Side-chain replacements in a minibinder against a pyridoxamine 5'-phosphate oxidase domain protein

The target was a bacterial pyridoxamine 5'-phosphate oxidase N-terminal domain-containing protein, possibly represented here by a single domain. The site consisted mostly of beta strands and their adjoining loops, and it faced a minibinder of 67 residues. All structures and binding outcomes described here were predicted by computation, and none was measured in an experiment.

Target sequence: MEKLTLETKKILNERFNKDSIIALATVQDGMPYVRNVNGFYEDSSFYVITYALSNKMKQIEKSPYVAISGDWFTAHGKGVNLGWFCADKNRNIAKKLREAFKEWIDNGHNNFDDENTCILRIELTDGVLFSHGTRYDIDFCDKSC

Starting binder sequence: SRFKEILAVSYSILLDSSKDGIEYRLALFVVKYKDKFDRIKTPFVAIHFVKIDGEWKVKSIQIIDDH

A model of the two together, with the target as the first chain:
């Protein structure tokens, strides 16, 4: 398992520092569940706009360790509910998410006045990335670059 | 059938978990195929496994097609 390198940082940003469909796997009572979400990668985390009372968020509240899979990338992480999308503490990330998700964020499916419209942060712990025939086994918890 | 030609399949194990000594596994397949109308489709297919007597058995198959 390797430290997160400048090369792997570059690949992850190119693929996922934008609106990216990822599979998000959660656990409830020892059973795995999975669905697609729109994610945005920044600095070893994925961010998702979701609903605090959804099954995925209830599952994460009880069992915060999750898995994701995207474009030739599979990883484990810890899910953290950052709270209301419009909370003052979320101002900077919310601005980035509005830009990344601009094609659909205002299509009427999200109620941003509802405090249950929240930001999920998936803090990555370890992952496997494939790029141009090379496999990278990444430790996201190591801060050495 | 809905498949005219399979173009690619990839596979990954997303999660292993357990409850009361019973082991569960979630695997994700990405299937790239050409349908009968020559359109390219890439559905995600989740396969849920349970381990019975040392062998992984398919518990269920879930097509994830809502992206």
């Amino acid at each position: 398992m390797e430290k997160l390198t400048l090369e792997t940082k570059k690949i992850l940003n190119e693929r996922f520092n934008k609106d990216s469909i990822i599979a998000l796997a959660t656990v409830q009572d020892g059973m795995p569940y999975v669905r697609n979400v729109n994610g945005f990668y920044e600095d070893s985390s994925f961010y998702v706009i979701t609903y605090a009372l959804s099954n995925k968020m209830k599952q994460i509240e009880k069992s915060p360790y999750v898995a994701i899979s995207g474009d030739w990338f599979t990883a484990h992480g810890k899910g953290v509910n950052l709270g209301w999308f419009c909370a003052d503490k979320n101002r900077n990330i919310a601005k980035k998410l509005r830009e990344a998700f601009k094609e659909w964020i205002d299509n009427g499916h999200n109620n941003f006045d509802d405090e249950n419209t929240c930001i999920l942060r998936i803090e990555l712990t370890d992952g496997v990335l494939f790029s141009h025939g090379t496999r990278y086994d990444i430790d996201f918890c190591d801060k050495s670059c | 059938s809905r498949f005219k030609e399979i173009l690619a399949v990839s596979y990954s194990i997303l999660l292993d978990s357990s409850k009361d000594g019973i082991e569960y596994r979630l695997a994700l397949f990405v299937v790239k195929y050409k349908d009968k109308f020559d359109r390219i489709k890439t559905p995600f297919v989740a396969i849920h496994f349970v381990k019975i007597d040392g062998e992984w058995k398919v518990k269920s198959i879930q097509i994830i097609d809502d992206h």

Each mutant carried one replacement in the binder and was compared with the incumbent, the best design up to that point, from which it was made.

1. Replacing serine 18 with alanine left the modelled interface essentially unchanged, and the starting design remained the incumbent. Both side chains only grazed the target's Gly30, which suggested that the hydroxyl contributed little.

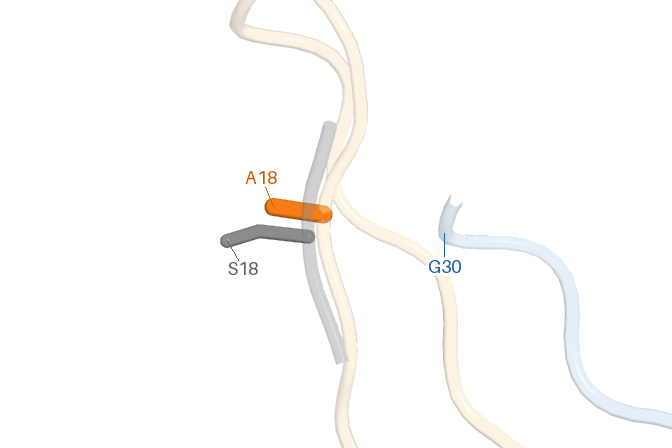
Serine 18 to alanine beside target Gly30, with the old side chain in gray, the new one in orange and the target in blue. Dashes in these pictures mark polar contacts in a single prediction; the description keeps to bonds found in a majority of the models.

2. Leucine 28 to methionine was computed to be neutral and was not kept. Leucine lightly brushed the target's Ala23 and Ser69. The longer methionine also reached target Val34, but settled firmly against none of them.

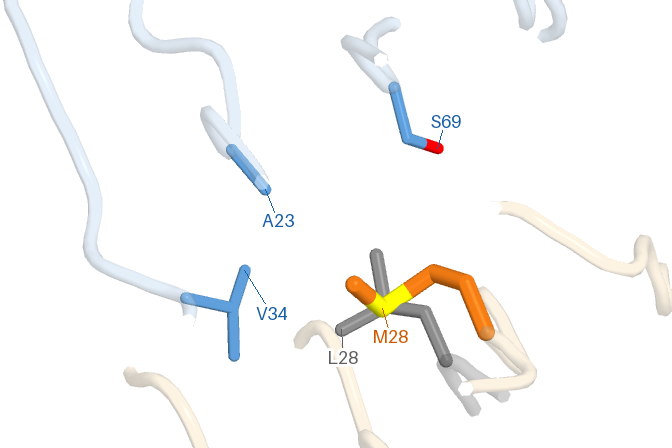
Leucine 28 to methionine, with target Ala23, Val34 and Ser69.

3. With isoleucine 64 changed to leucine, the modelled interface improved, and this mutant became the incumbent. Isoleucine had rested on the target's Val34, Arg35 and Asn36, of which leucine retained Val34 and Asn36. Elsewhere, binder Lys19 gained contact with target Gly30, and binder Leu28 with target Ala23. Moving the side-chain branch farther from the backbone may have let the binder's other strands sit more snugly.

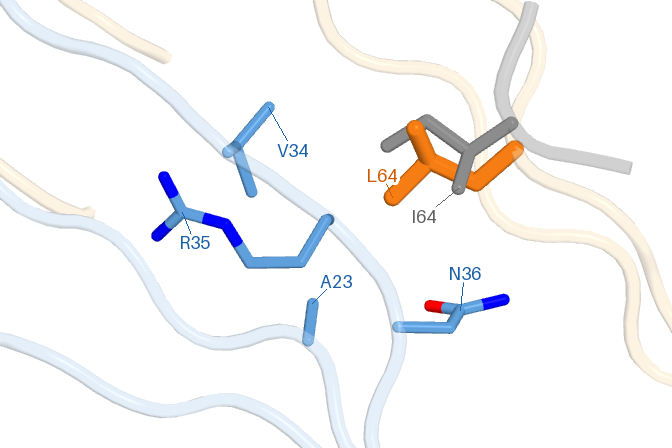
Isoleucine 64 to leucine, with target Ala23, Val34, Arg35 and Asn36.

4. Tyrosine 11 to alanine was expected to help and was carried forward. The tyrosine, in a binder loop, had made no lasting contact, whereas alanine lay against the target's Val128 and Phe130 and formed a backbone hydrogen bond to its Thr74. Binder Ser10 also reached target Phe130, and binder Ile13 met target Thr74 and Ala75. In exchange, binder Ser12 lost its hold on target Thr74, and binder Leu14 left target Ala25. The small side chain probably allowed the loop to lie where an aromatic ring could not fit.

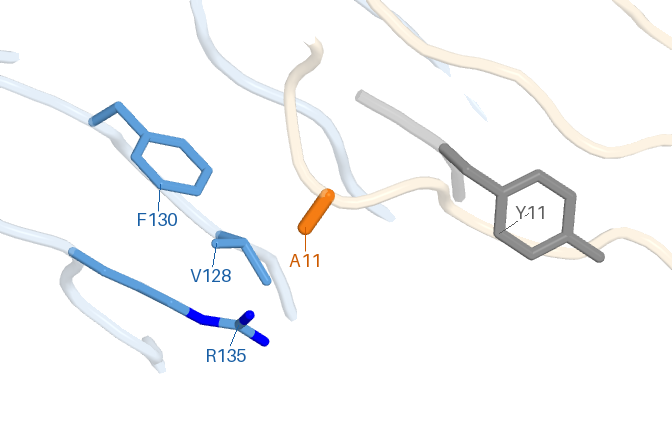
Tyrosine 11 to alanine near target Val128, Phe130 and Arg135, with the old binder superimposed on the new pose.

5. Changing isoleucine 13 to glutamine was computed to be strongly unfavorable, so the incumbent stood. Glutamine preserved this strand position's contacts with the target's Thr74, Ala75 and His76, and even added hydrogen bonds to His76 and the backbone of Thr74. A plausible reading is that these bonds did not repay the cost of taking a polar amide out of water.

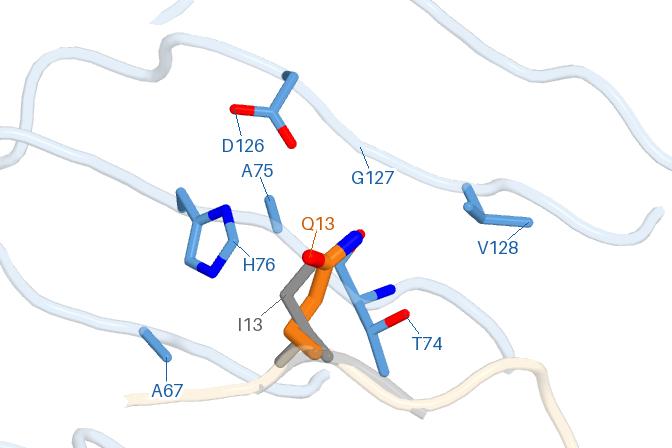
Isoleucine 13 to glutamine, with target residues including Ala67, Thr74, Ala75 and His76.

6. The isoleucine 13 to valine mutant was expected to be a stronger binder and took over as incumbent. Valine held on to the target's Thr74, Ala75 and His76 and added its Ala67. Like isoleucine, valine is nonpolar and branched at the beta carbon, which suits a strand, and being a carbon smaller may have permitted a closer approach.

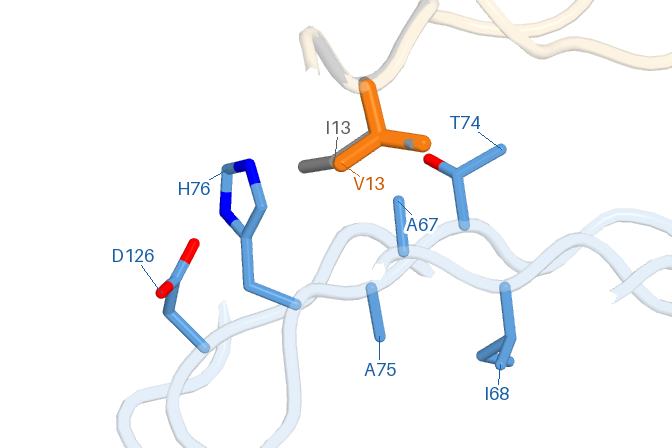
Isoleucine 13 to valine, with target residues including Ala67, Thr74, Ala75 and His76.

7. When alanine 11 was returned to tyrosine, the modelled interface deteriorated sharply, and alanine was retained. The position lost its backbone hydrogen bond to target Thr74 and its contacts with target Val128 and Phe130. Binder Val13 also came away from the target's Ala67, Thr74 and Ala75. Contacts recovered by binder Ser12, Leu14 and Leu15 did not compensate, supporting the idea that bulk here unseated the neighboring strand as well.

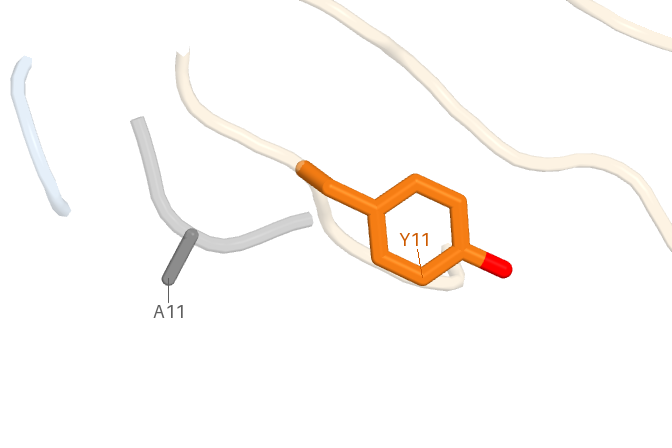
Alanine 11 to tyrosine, with the old binder superimposed on the new pose.

8. Serine 12 to threonine was expected to hurt badly and was set aside. Either residue only skimmed the target's Thr74, but binder Ala11 lost its backbone hydrogen bond to that residue. Binder Val13 and Leu28 lost target Ala75 and Ala23, respectively, although new contacts formed at target Pro32 and Val34. Threonine's branch may have favored a loop shape that placed its neighbors poorly.

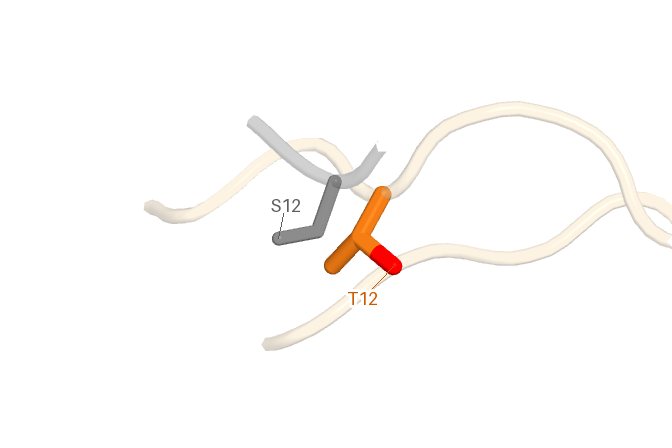
Serine 12 to threonine in the binder.

9. Replacing alanine 8 with serine gave what was expected to be a much weaker binder, and the incumbent stayed. Alanine, on the binder's first strand, had leaned on the target's Trp72, while serine found no stable partner. Binder Ala11 also lost the target's Thr74, Val128 and Phe130, with binder Ser12 engaging Thr74 instead. A hydroxyl probably suited the tryptophan ring less well than a plain methyl group, and the disturbance seemed to spread into the loop.

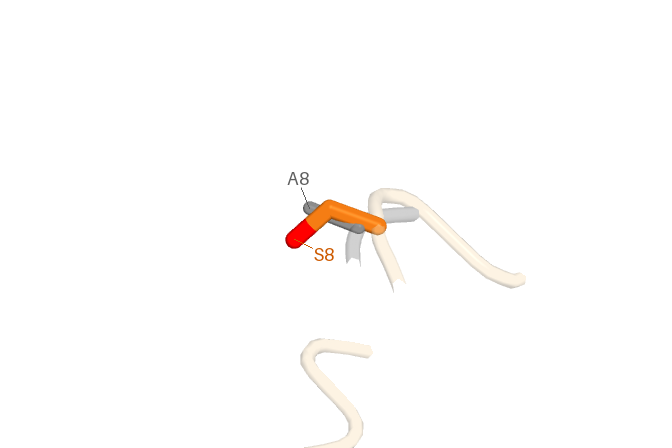
Alanine 8 to serine, with the old binder superimposed on the new pose.

10. Serine 12 to proline was computed to be favorable and became part of the incumbent. Proline, like serine, made only glancing contact with target Thr74, so the contacts did not explain the gain. Its ring restricts the backbone and may have steadied a useful loop shape that threonine had disfavored.

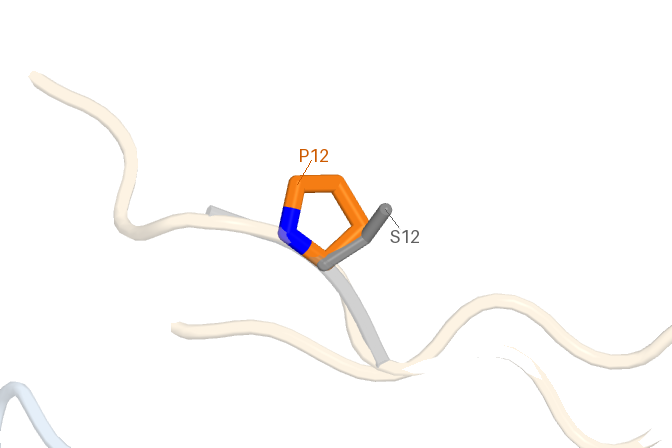
Serine 12 to proline in the binder.

11. The modelled interface deteriorated greatly on changing alanine 8 to valine, and the mutant was dropped. Valine lost the contact with target Trp72, as did binder Val30, though binder Val9 now touched that residue. Binder Ser10 and Ala11 both parted from target Phe130. Since serine had also fared poorly, the position appeared to need a side chain that was both small and nonpolar.

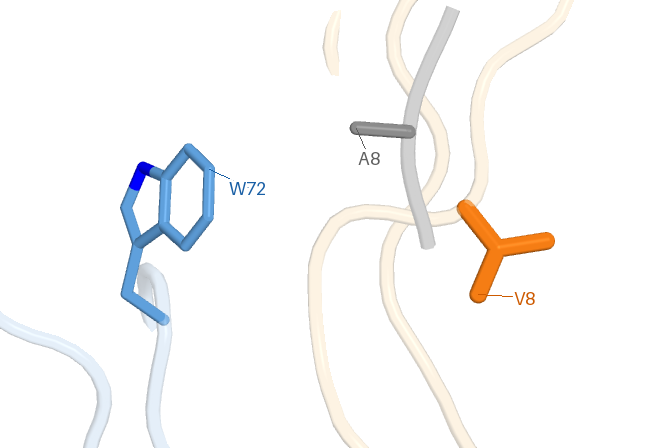
Alanine 8 to valine, with target Trp72.

12. Phenylalanine 29 to methionine was expected neither to help nor to hurt, so phenylalanine stayed. Both lay at the fringe of the target's Ser69 and Thr74, where an aromatic ring apparently offered no advantage over a flexible chain.

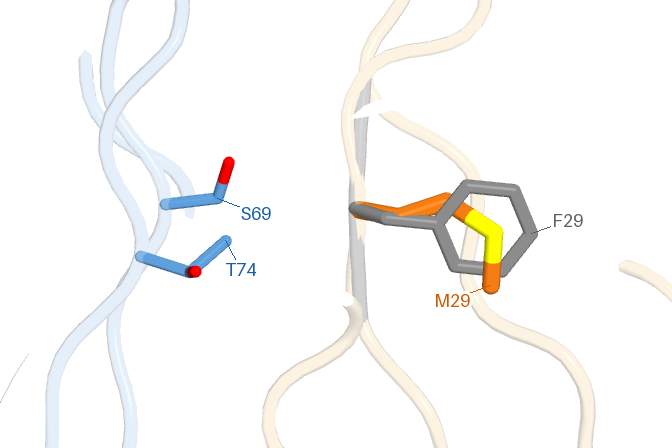
Phenylalanine 29 to methionine, with target Ser69 and Thr74.

13. Exchanging leucine 14 for phenylalanine made no appreciable difference to predicted binding, and the incumbent was unchanged. Each residue formed a hydrogen bond to target His76 through its backbone, which probably explained why the side chain mattered little.

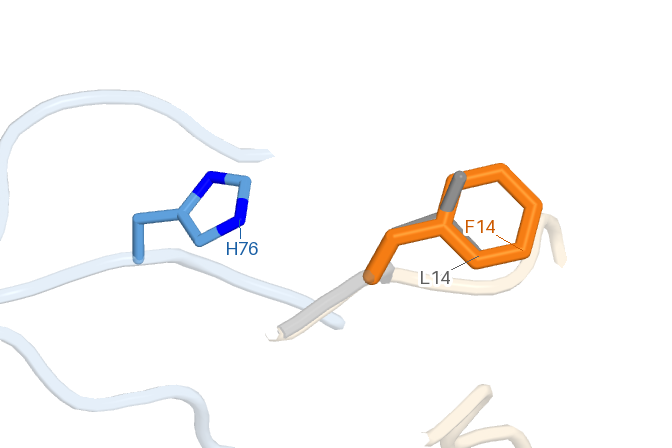
Leucine 14 to phenylalanine, with target His76.

14. The valine 30 to isoleucine mutant was expected to bind about as well as the incumbent and was not adopted. Isoleucine kept valine's contact with target Trp72 and extended to target Asp71, but binder His67 slipped off target Ile21. The gain and the loss may have cancelled.

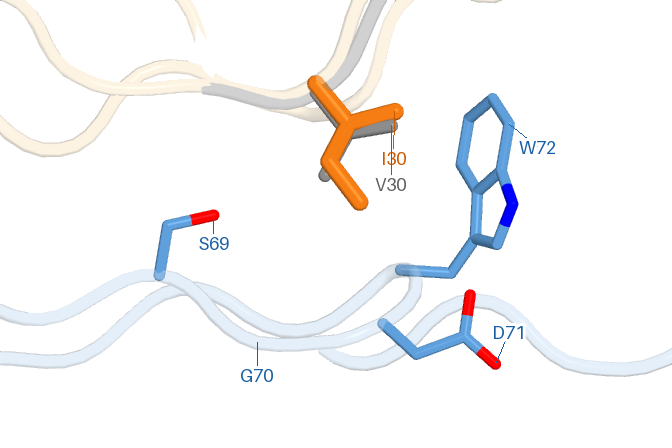
Valine 30 to isoleucine, with target Ser69, Gly70, Asp71 and Trp72.

15. Phenylalanine 44 to tyrosine was computed to be neutral, leaving the incumbent in place. Both rings covered the target's Ile21, Ile22, Ala23, Ser69 and Gly70. The new hydroxyl formed a hydrogen bond to the backbone of target Ile21, perhaps merely replacing an equally good bond with water.

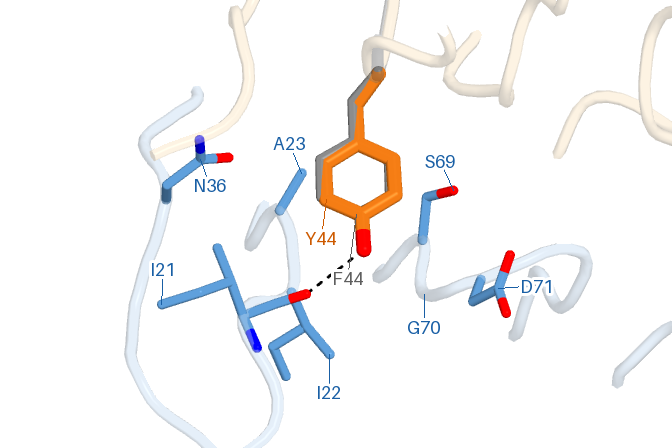
Phenylalanine 44 to tyrosine, with target residues including Ile21, Ile22, Ala23, Ser69 and Gly70.

16. Changing serine 17 to arginine was expected to hurt, and serine was kept. Arginine still touched the target's Val27 and Gly30 but lacked serine's hydrogen bond to the Gly30 backbone. Binder Leu15 also shifted from target Thr26 and Val27 to target Ala67. The short serine seemed well placed to reach the backbone of this target loop, which a long, charged side chain would tend to overshoot.

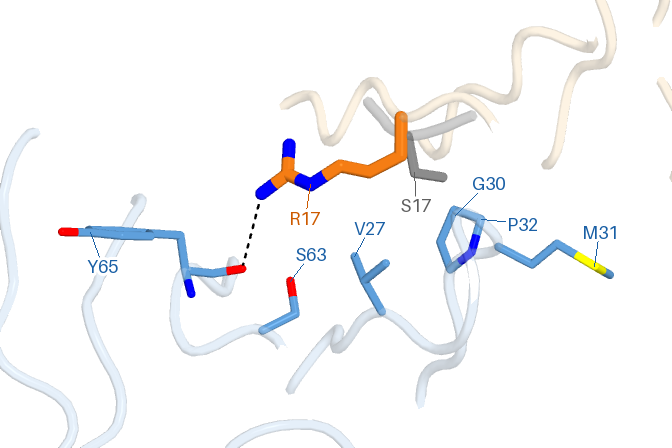
Serine 17 to arginine, with target residues including Val27, Gly30, Met31 and Pro32.

17. Phenylalanine 44 to threonine was computed to be unfavorable and was not carried forward. Threonine retained the target's Ala23 and Ser69 and formed a hydrogen bond to the latter, but no longer reached its Ile21, Ile22 or Gly70. The contacts of binder Leu26 and Leu28 changed too. Given that tyrosine had been tolerated, the likely cause was the loss of a broad ring spanning the patch.

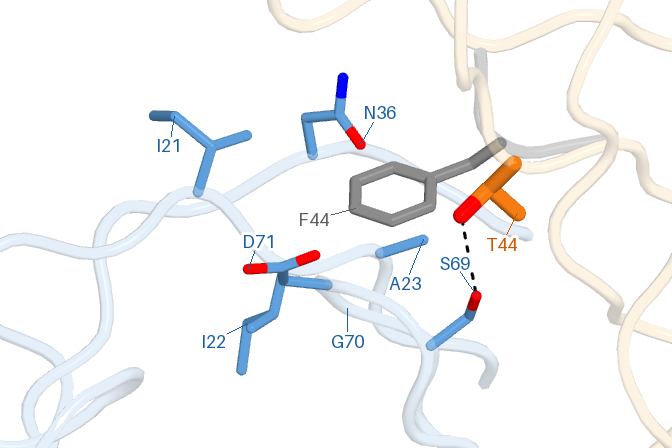
Phenylalanine 44 to threonine, with target residues including Ile21, Ile22, Ala23, Ser69 and Gly70.

The best design overall was mutant 10, which combined isoleucine 64 to leucine, tyrosine 11 to alanine, isoleucine 13 to valine and serine 12 to proline. It was expected to be a much stronger binder than the starting design, and its interface was predicted with confidence.

Final binder sequence: SRFKEILAVSAPVLLDSSKDGIEYRLALFVVKYKDKFDRIKTPFVAIHFVKIDGEWKVKSIQILDDH

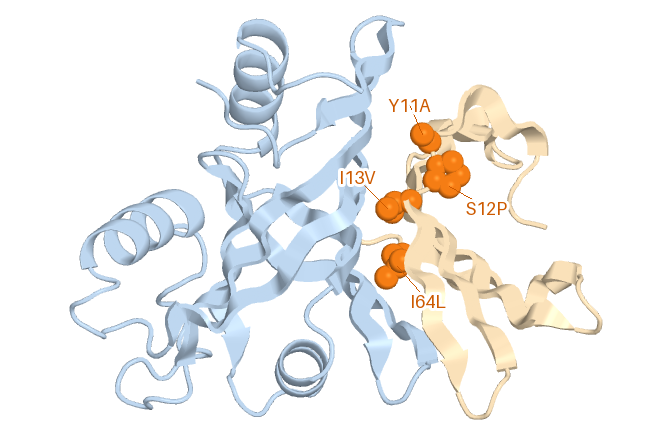
The whole final complex, with the target in pale blue, the binder in pale orange and the side chains that differ from the start as orange spheres.

Against this target, the predictions favored compact side chains at the sensitive positions between binder residues 8 and 13. These were alanine at 8 against target Trp72, alanine at 11 against target Val128 and Phe130, proline in the loop at 12, and valine at 13 against target Ala67 and Thr74 through His76. Backbone hydrogen bonds from binder residues 11 and 14 tied this segment to target Thr74 and His76.

Elsewhere, they favored serine at binder position 17 to reach the backbone of target Gly30, an aromatic ring at 44 over target Ile21 through Ala23, and leucine at 64 along target Val34 through Asn36. Binder Leu15, Leu26 and Leu28 supplied further nonpolar contact with the target's strands. Positions 14, 18, 28, 29 and 30 tolerated the modest replacements tried, without benefit. The predictions disfavored a polar or larger residue at 8, a bulky ring at 11, threonine at 12, a polar amide at 13, arginine at 17 and loss of the ring at 44, even where the replacement brought a new hydrogen bond.